# Fitting a nanobody to a TfoX domain

A phenylalanine projects from a helix of the target, a TfoX N-terminal domain-containing protein from Pseudomonadota, and meets the framework of the binder, a 125-residue nanobody. All structures and binding outcomes here are computed predictions, not assay results.

Target sequence: MVAKSRKMIEGDVALSHGEELFAQLASFYATPQTEYPVERAKLFGFDCLRINGKVFAKLHNGHLVMKLPANRIEALVDSAQVSAYEHRGRVLKEWGVIESSKDIISLAEEARGFAGN

Starting nanobody: EVQLVESGGGVVQPGGSLRLSCAASGFTYRPYGDYWYRQAAGIERELIAAIFSDGNIAYVDSVKGRFTISRDNSENTMYLQMNSLRAEDTGLYYCARLTVRKRGGSPYFEIFVSWGQGTLVTVSS

Predicted complex (target, then binder):
Amino acid sequence: MVAKSRKMIEGDVALSHGEELFAQLASFYATPQTEYPVERAKLFGFDCLRINGKVFAKLHNGHLVMKLPANRIEALVDSAQVSAYEHRGRVLKEWGVIESSKDIISLAEEARGFAGN
Amino acid sequence: EVQLVESGGGVVQPGGSLRLSCAASGFTYRPYGDYWYRQAAGIERELIAAIFSDGNIAYVDSVKGRFTISRDNSENTMYLQMNSLRAEDTGLYYCARLTVRKRGGSPYFEIFVSWGQGTLVTVSS
């Protein structure tokens, strides 16, 4: 009985840290929001969150990645809150890797607002 | 399947305090997080506080410094201590538990949400 709380159920696999962070966002947005409905989608092998068809958060190679204005990404990287995101050998200036759940809801709301414009 | 029961709501004057409880029973798959939401009349539910699956805690700006979420190390009870209450805190307060499962061979995982029935908080003179 108690063993289930500490071990995976048969057939289940442990989530990576980034997957756990993405699950927190997906959980937050799982409840309906009247004015800005967020959609969870699976695009080209990415589990992602979209607003008005535009991706603002995605799960790539086990990492949570968010879309924010380039100057915002730069500031967050400078304060070590976010890491630079590289895709196919290129640093994408409007995307950052999220490593902590601290302020993650507030940051996701910034990302949703940016992408939804 | 987990069942959640909120308690502790009531009528309080501005500046007062209330402590809400969310008692969980039944089985929950790990990982999971526990959340407080509130809903004022005519408005969608809003998240106000969370204990994420990794144990980290988050608050929305409107309650930071006034509300404290906590969890009892005995079984499956989460609390929300609400201090310095304001009229705009009036509403129906819900707890929720979200569980996550990922099956081997899949890059995707499923999220399940369980809601309590809510407890009413009224802040009025």
């Amino acid at each position: 009985m108690v063993a289930k709380s500490r071990k995976m159920i048969e057939g289940d696999v442990a989530l990576s840290h980034g997957e756990e962070l993405f699950a927190q966002l997906a959980s937050f947005y799982a409840t309906p929001q009247t004015e800005y409905p967020v959609e969870r989608a699976k695009l080209f092998g990415f589990d992602c969150l979209r607003i008005n068809g535009k991706v603002f958060a995605k799960l790539h190679n086990g990492h949570l990645v968010m879309k924010l204005p380039a100057n915002r990404i730069e500031a967050l990287v400078d304060s070590a809150q976010v890491s630079a995101y590289e895709h196919r050998g290129r640093v994408l200036k409007e995307w950052g890797v999220i490593e902590s759940s601290k302020d993650i809801i507030s940051l996701a709301e910034e990302a949703r607002g940016f992408a939804g414009n | 399947e987990v069942q959640l029961v909120e308690s502790g709501g009531g009528v309080v004057q501005p500046g007062g305090s209330l402590r809400l409880s969310c008692a969980a029973s039944g089985f929950t798959y790990r990982p999971y997080g526990d959340y407080w939401y509130r809903q004022a009349a005519g408005i969608e539910r809003e998240l106000i506080a969370a204990i994420f699956s990794d144990g980290n805690i988050a608050y929305v700006d409107s309650v930071k410094g006034r509300f404290t979420i906590s969890r009892d190390n005995s079984e499956n009870t989460m609390y929300l201590q609400m201090n310095s209450l304001r009229a705009e805190d009036t509403g129906l307060y819900y707890c929720a538990r979200l569980t996550v499962r990922k099956r081997g061979g899949s890059p995707y995982f499923e999220i399940f949400v369980s809601w309590g029935q809510g407890t009413l908080v009224t802040v009025s003179s």

Numbering runs sequentially along each chain, not by an antibody scheme. Each trial alters the template, the best design so far, and is compared with it.

## CDR3 and its CDR1 neighbours

Problem 1. Binder Val100 rests on target Leu15 and Ala23. Binder Phe109 contacts target Glu19, Phe22, Ala23 and Arg40, with a backbone hydrogen bond to the last. What would you expect Val100Leu+Phe109Asn to do to binding?

Solution. Probably weaken it greatly. No reliable complex emerges. Polar asparagine may suit this partly greasy site poorly, or leucine may crowd its neighbours.

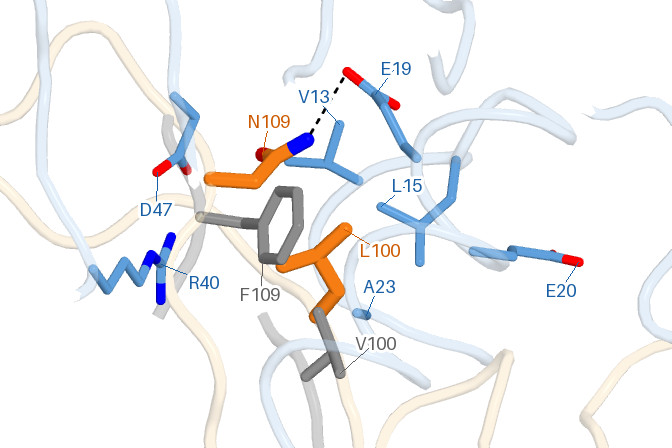
Val100Leu+Phe109Asn near target Leu15, Glu19, Ala23 and Arg40, with old side chains gray, new ones orange and target residues blue. These views use one predicted model apiece and draw its polar contacts as dashes; the text counts only contacts that most of the models share.

Problem 2. Binder Phe27 grazes target Ile9, while binder Tyr108 lies against target Lys42 and Asp47. Is Phe27Glu+Tyr108Asn expected to enhance or reduce affinity?

Solution. It is expected to reduce it, and the nanobody's placement becomes uncertain. Losing the tyrosine's broad ring is a plausible cause, though either substitution could contribute.

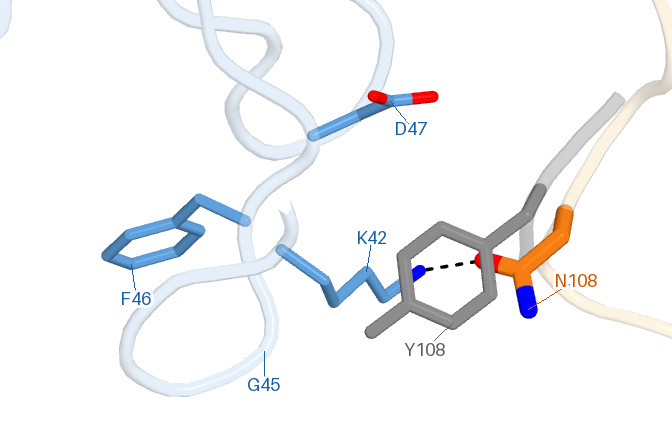
Tyr108Asn beside target Lys42, Gly45, Phe46 and Asp47.

Problem 3. Binder Gly104 hydrogen-bonds to target Gly11, backbone to backbone. Is binding lost with Gly104Ala?

Solution. No, it is predicted to be preserved, and the template stays. The bond persists, suggesting that it does not need glycine's flexibility.

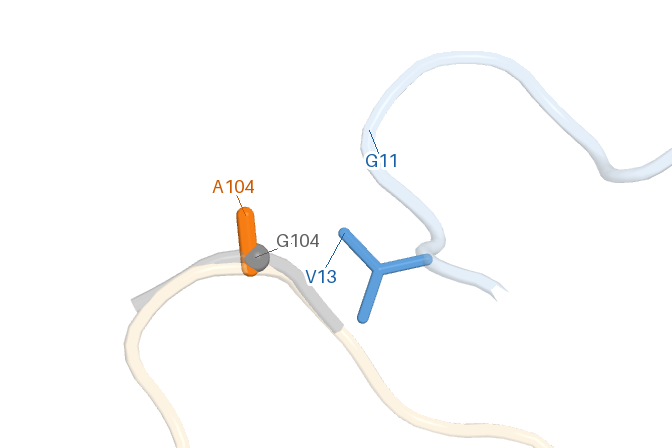
Gly104Ala beside target Gly11 and Val13.

Problem 4. Binder Leu98 sits against target Ser27. What, if anything, should Leu98Asp do to binding strength?

Solution. It is predicted to weaken it sharply, leaving no dependable bound structure. Burying a carboxylate against this helix probably costs more in lost hydration than a serine can repay.

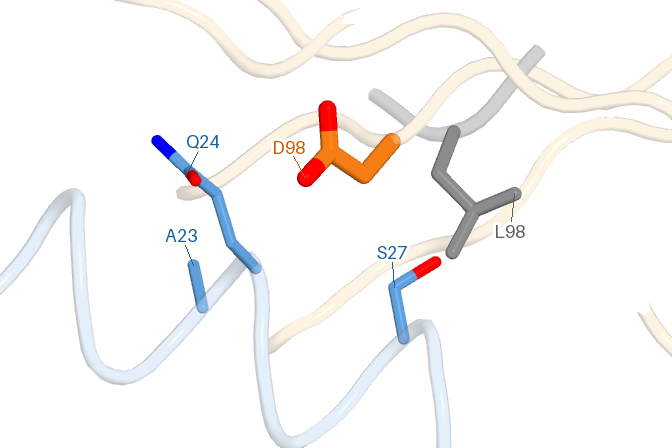
Leu98Asp near target Ala23, Gln24 and Ser27.

Problem 5. Binder Pro31 has no consistent target contact, while Tyr108 and Phe109 cover the patch around target Phe22, Arg40 and Lys42. Is Pro31Ile+Tyr108Thr+Phe109Leu likely to be affinity-enhancing or affinity-reducing?

Solution. It is expected to be reducing, with no trustworthy placement. Removing both rings may cost packing, and replacing proline may loosen CDR1, but the effects cannot be separated.

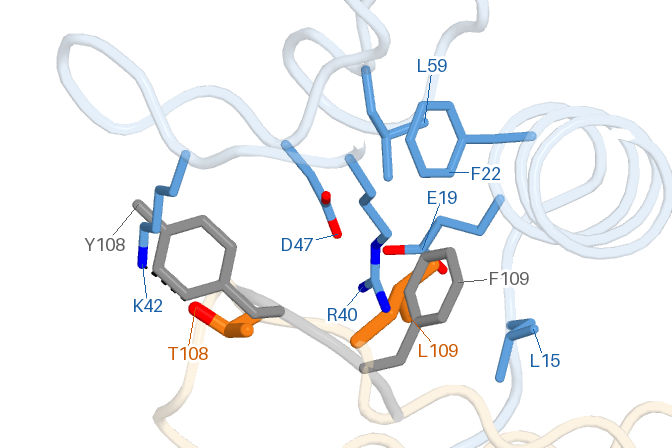
Tyr108Thr+Phe109Leu among target Phe22, Arg40, Lys42 and Asp47.

## Around CDR2

Problem 6. Binder Phe52 lies across target Gln24 and Ile105. Is binding lost with Phe52Glu?

Solution. Yes, predicted binding declines steeply, and no clear arrangement remains. A charged side chain is presumably a poor cover for the hydrophobic isoleucine.

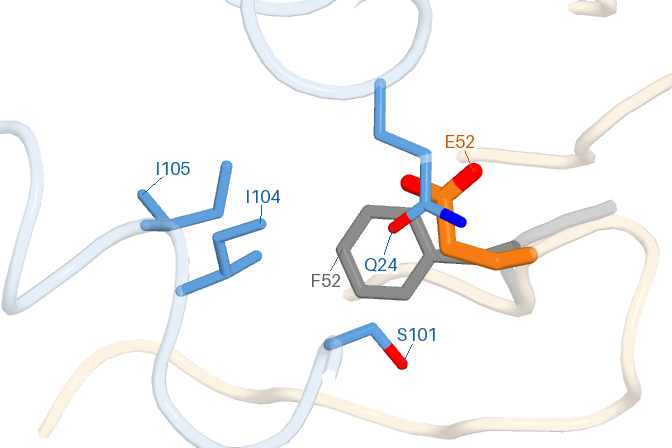
Phe52Glu, laid onto the template's pose, near target Gln24, Ser101, Ile104 and Ile105.

Problem 7. With binder Phe52 still on that patch, binder Arg101 forms a salt bridge to target Asp12. How would you expect Phe52Asn+Arg101Asn to affect binding?

Solution. It probably weakens it severely. The new contacts cannot be read reliably, but asparagine supplies neither an aromatic face nor a positive charge, and either loss could matter.

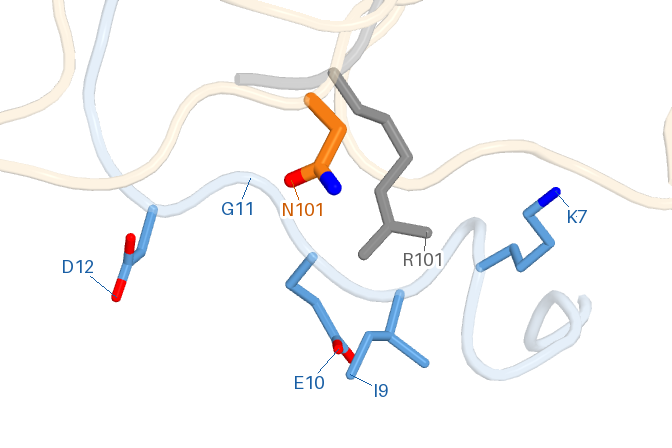
Arg101Asn near target Ile9, Glu10 and Asp12.

Problem 8. Near binder Phe52, Asn56 touches and hydrogen-bonds to target Ser101. Binder Ile111 meets target Ala26. Should Phe52His+Asn56Leu+Ile111Tyr raise or lower affinity?

Solution. It is expected to lower it greatly, without a convincing complex. Histidine is more polar than phenylalanine, leucine's side chain cannot hydrogen-bond, and tyrosine may be too bulky. Any of these could be responsible.

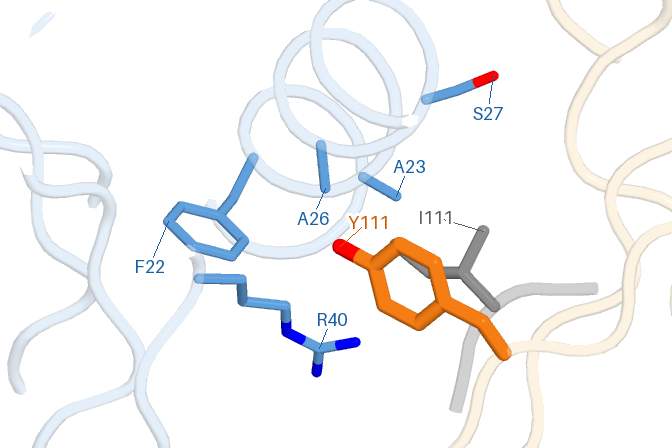
Ile111Tyr near target Phe22, Ala23, Ala26 and Arg40.

## CDR1, CDR3 and the target's N-terminal region

Problem 9. Binder Tyr32 makes no lasting target contact, and Gly104 has its backbone bond to target Gly11. Is binding lost with Tyr32Val+Gly104Arg?

Solution. No, a large gain is predicted, and this becomes the template. Binder Val32 meets target Ala23, while Arg104 keeps the backbone bond and leans on target Val13. The nanobody shifts, adding hydrogen bonds from its Tyr29, Arg30 and Tyr37 to the target's Asp12, Val13 backbone and Thr31, respectively. The smaller valine may permit a closer fit while arginine adds reach, but neither earns the credit alone.

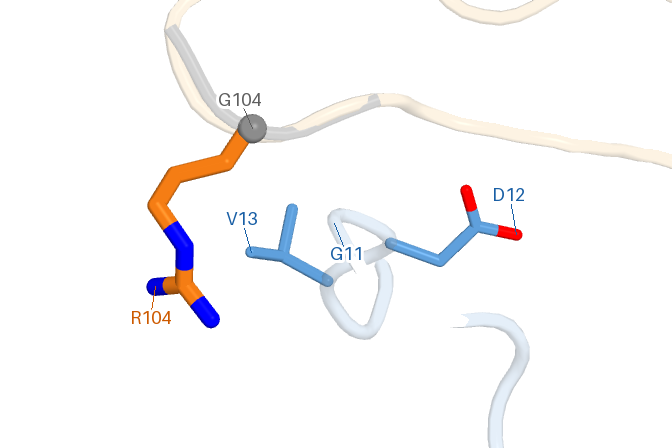
Gly104Arg beside target Gly11, Asp12 and Val13.

Problem 10. Binder Lys102 pairs backbones with target Val13 and forms a salt bridge to target Glu19. Binder Phe109 now touches target Leu15 as well as its earlier partners. What do you expect from Lys102Arg+Phe109Leu?

Solution. Probably weaker binding. Binder Arg102 keeps the salt bridge but loses the backbone pairing. Leu109 leaves target Leu15 and Phe22, reaches target Leu59 and adds a backbone bond to target Asp47. The lost pairing may be the cost, even though charge is conserved.

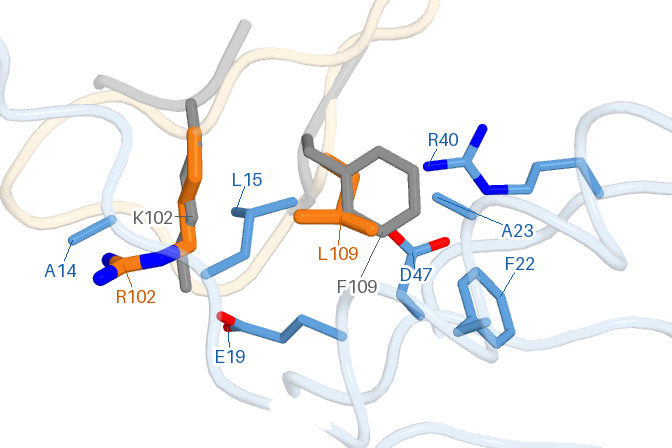
Lys102Arg+Phe109Leu among target Leu15, Glu19, Phe22 and Asp47.

Problem 11. Binder Arg30 hydrogen-bonds to the target's Val13 backbone, and Asp54 to target Gln24 and Ser101. Binder Arg101 touches target Ile9 and pairs with target Asp12. Is Arg30Trp+Asp54Ser+Arg101Lys expected to enhance or reduce affinity?

Solution. It is expected to reduce it heavily, and the bound geometry is unresolved. These polar contacts may depend on reach and shape that the replacements cannot reproduce.

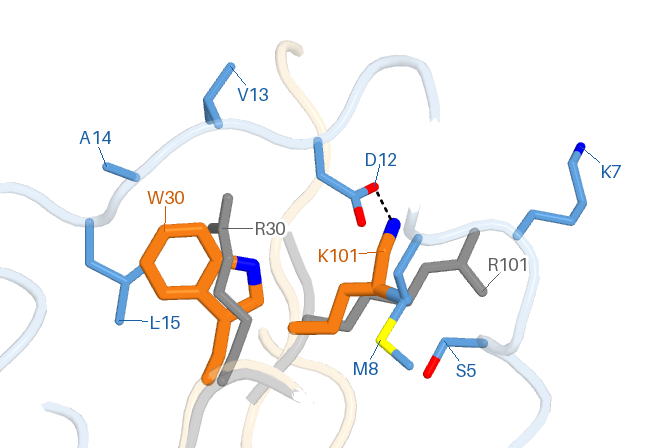
Arg30Trp+Arg101Lys near target Lys7, Asp12 and Val13.

## The central helix and its surroundings

Problem 12. Binder Tyr35 touches target Ser27, and Ala58 touches target Phe28 and Ile105. Binder Phe109 still sits among target Leu15, Glu19, Phe22, Ala23 and Arg40. Is binding lost with Tyr35Phe+Ala58Val+Phe109Leu?

Solution. No, predicted binding improves, and all three enter the template. Binder Phe35 spans target Ser27 and Phe28, while Val58 retains only target Ile105. Leu109 again gains target Leu59 and the Asp47 bond, this time keeping target Leu15. Binder Arg30 trades its hydrogen bond for a salt bridge to target Glu20, and Tyr29 loses its bond to target Asp12.

Better hydrophobic packing may explain the gain. Phe109Leu also appears in two poorer variants, so its own contribution is unclear.

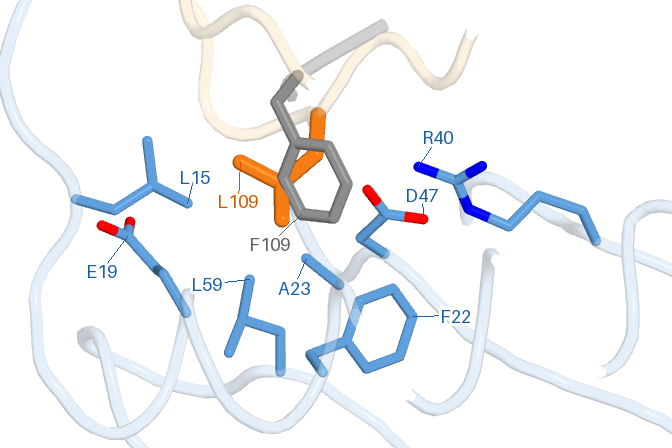
Phe109Leu among target Leu15, Phe22, Arg40, Asp47 and Leu59.

Problem 13. Binder Leu98 still rests on target Ser27. What would you expect Leu98Phe to do to binding?

Solution. Probably strengthen it, so Phe98 joins the template. The ring keeps target Ser27 and extends to Ala30. Together with the aspartate result, this suggests that the helix favors broad nonpolar cover here.

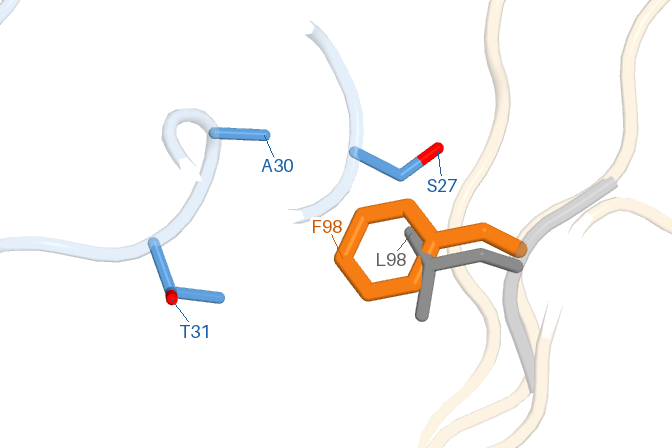
Leu98Phe beside target Ser27, Ala30 and Thr31.

## Along the CDR3 loop

Problem 14. Binder Leu109 contacts target Leu15, Glu19, Ala23 and Leu59, with backbone bonds to target Arg40 and Asp47. Is Leu109Val affinity-enhancing or affinity-reducing?

Solution. It is expected to be neither, and leucine stays. Valine touches target Glu19 and Phe22 and keeps both bonds, though binder Tyr108 loses its bond to target Gly45. The retained backbone anchoring may let the side chain vary in size.

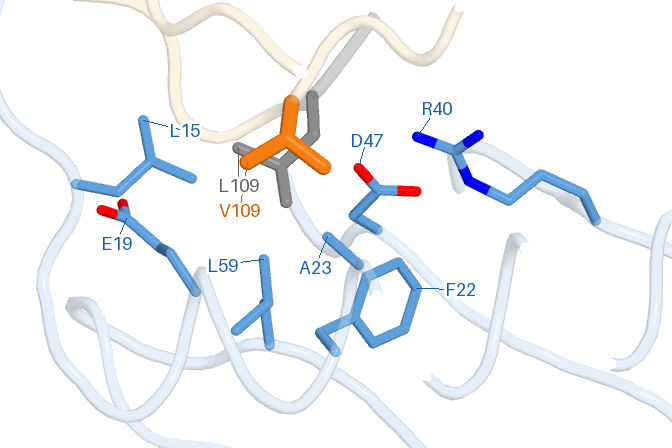
Leu109Val among target Glu19, Phe22, Arg40 and Asp47.

Problem 15. Binder Arg104 lies against target Gly11 and Val13, pairing backbones with the glycine. Is binding lost with Arg104Lys?

Solution. No, it is modelled as preserved, and the template keeps arginine. Lysine makes the same contacts, while binder Thr28 and Tyr29 pick up target Lys7. Either long, positive side chain seems adequate.

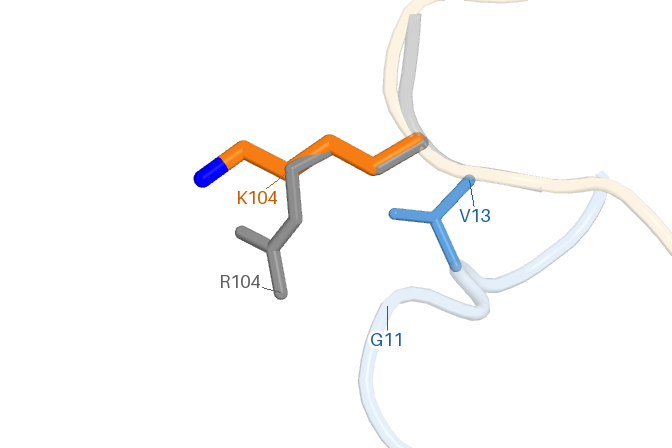
Arg104Lys beside target Gly11 and Val13.

Problem 16. Binder Phe98 covers target Ser27 and Ala30, and Arg103 only brushes target Gly11 to Val13. Binder Tyr108 contacts target Lys42 and Gly45 to Asp47, hydrogen-bonding to the glycine's backbone. What should Phe98Val+Arg103Leu+Tyr108Phe do to binding?

Solution. It is predicted to weaken it. Binder Val98 misses target Ala30, Leu103 stays peripheral, and Phe108 keeps its packing without the hydrogen bond. Binder Arg101 also loses its salt bridge. These losses probably outweigh the packing gained elsewhere, though no single cause is isolated.

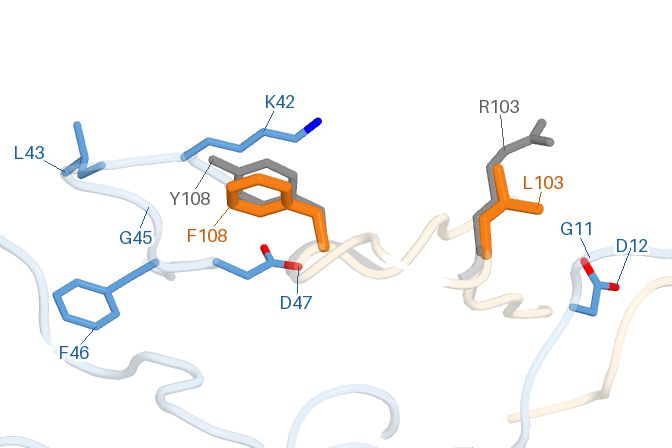
Arg103Leu+Tyr108Phe near target Gly11, Asp12, Lys42 and Gly45.

## The whole interface

The best design comes from trial 13 and carries Tyr32Val+Tyr35Phe+Ala58Val+Leu98Phe+Gly104Arg+Phe109Leu. Its interface is modelled with confidence, and its predicted binding is far better than the starting nanobody's.

Final sequence: EVQLVESGGGVVQPGGSLRLSCAASGFTYRPVGDFWYRQAAGIERELIAAIFSDGNIVYVDSVKGRFTISRDNSENTMYLQMNSLRAEDTGLYYCARFTVRKRRGSPYLEIFVSWGQGTLVTVSS

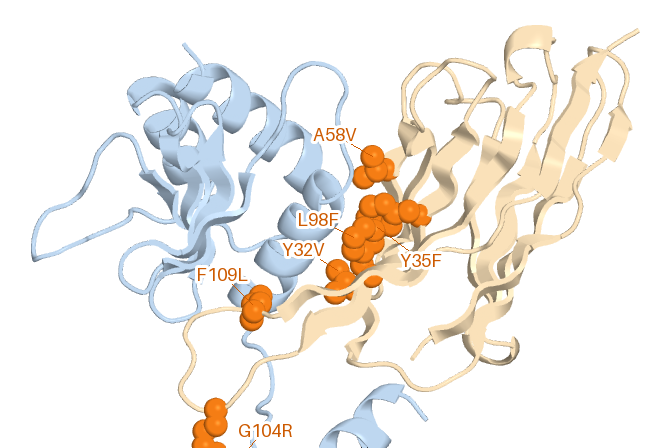
The final complex, with the target pale blue, the binder pale orange and side chains that differ from the start as orange spheres.

The predictions favor nonpolar cover for the target's helices, most clearly binder Phe52 over target Gln24 and Ile105, and binder Phe98 over target Ser27 and Ala30. Binder Val32, Phe35 and Val58 fit this pattern, although they are tested only in combinations. At binder position 109, leucine and valine serve about equally.

Around that core, they favor designs that keep binder Arg101 at target Asp12, Lys102 at target Val13 and Glu19, and Tyr108 at target Gly45, with arginine or lysine at binder position 104. They argue against negative charge at binder positions 52 and 98 and, less directly, against small polar residues at 52, 108 and 109 or swaps that keep a charge but sacrifice backbone pairing.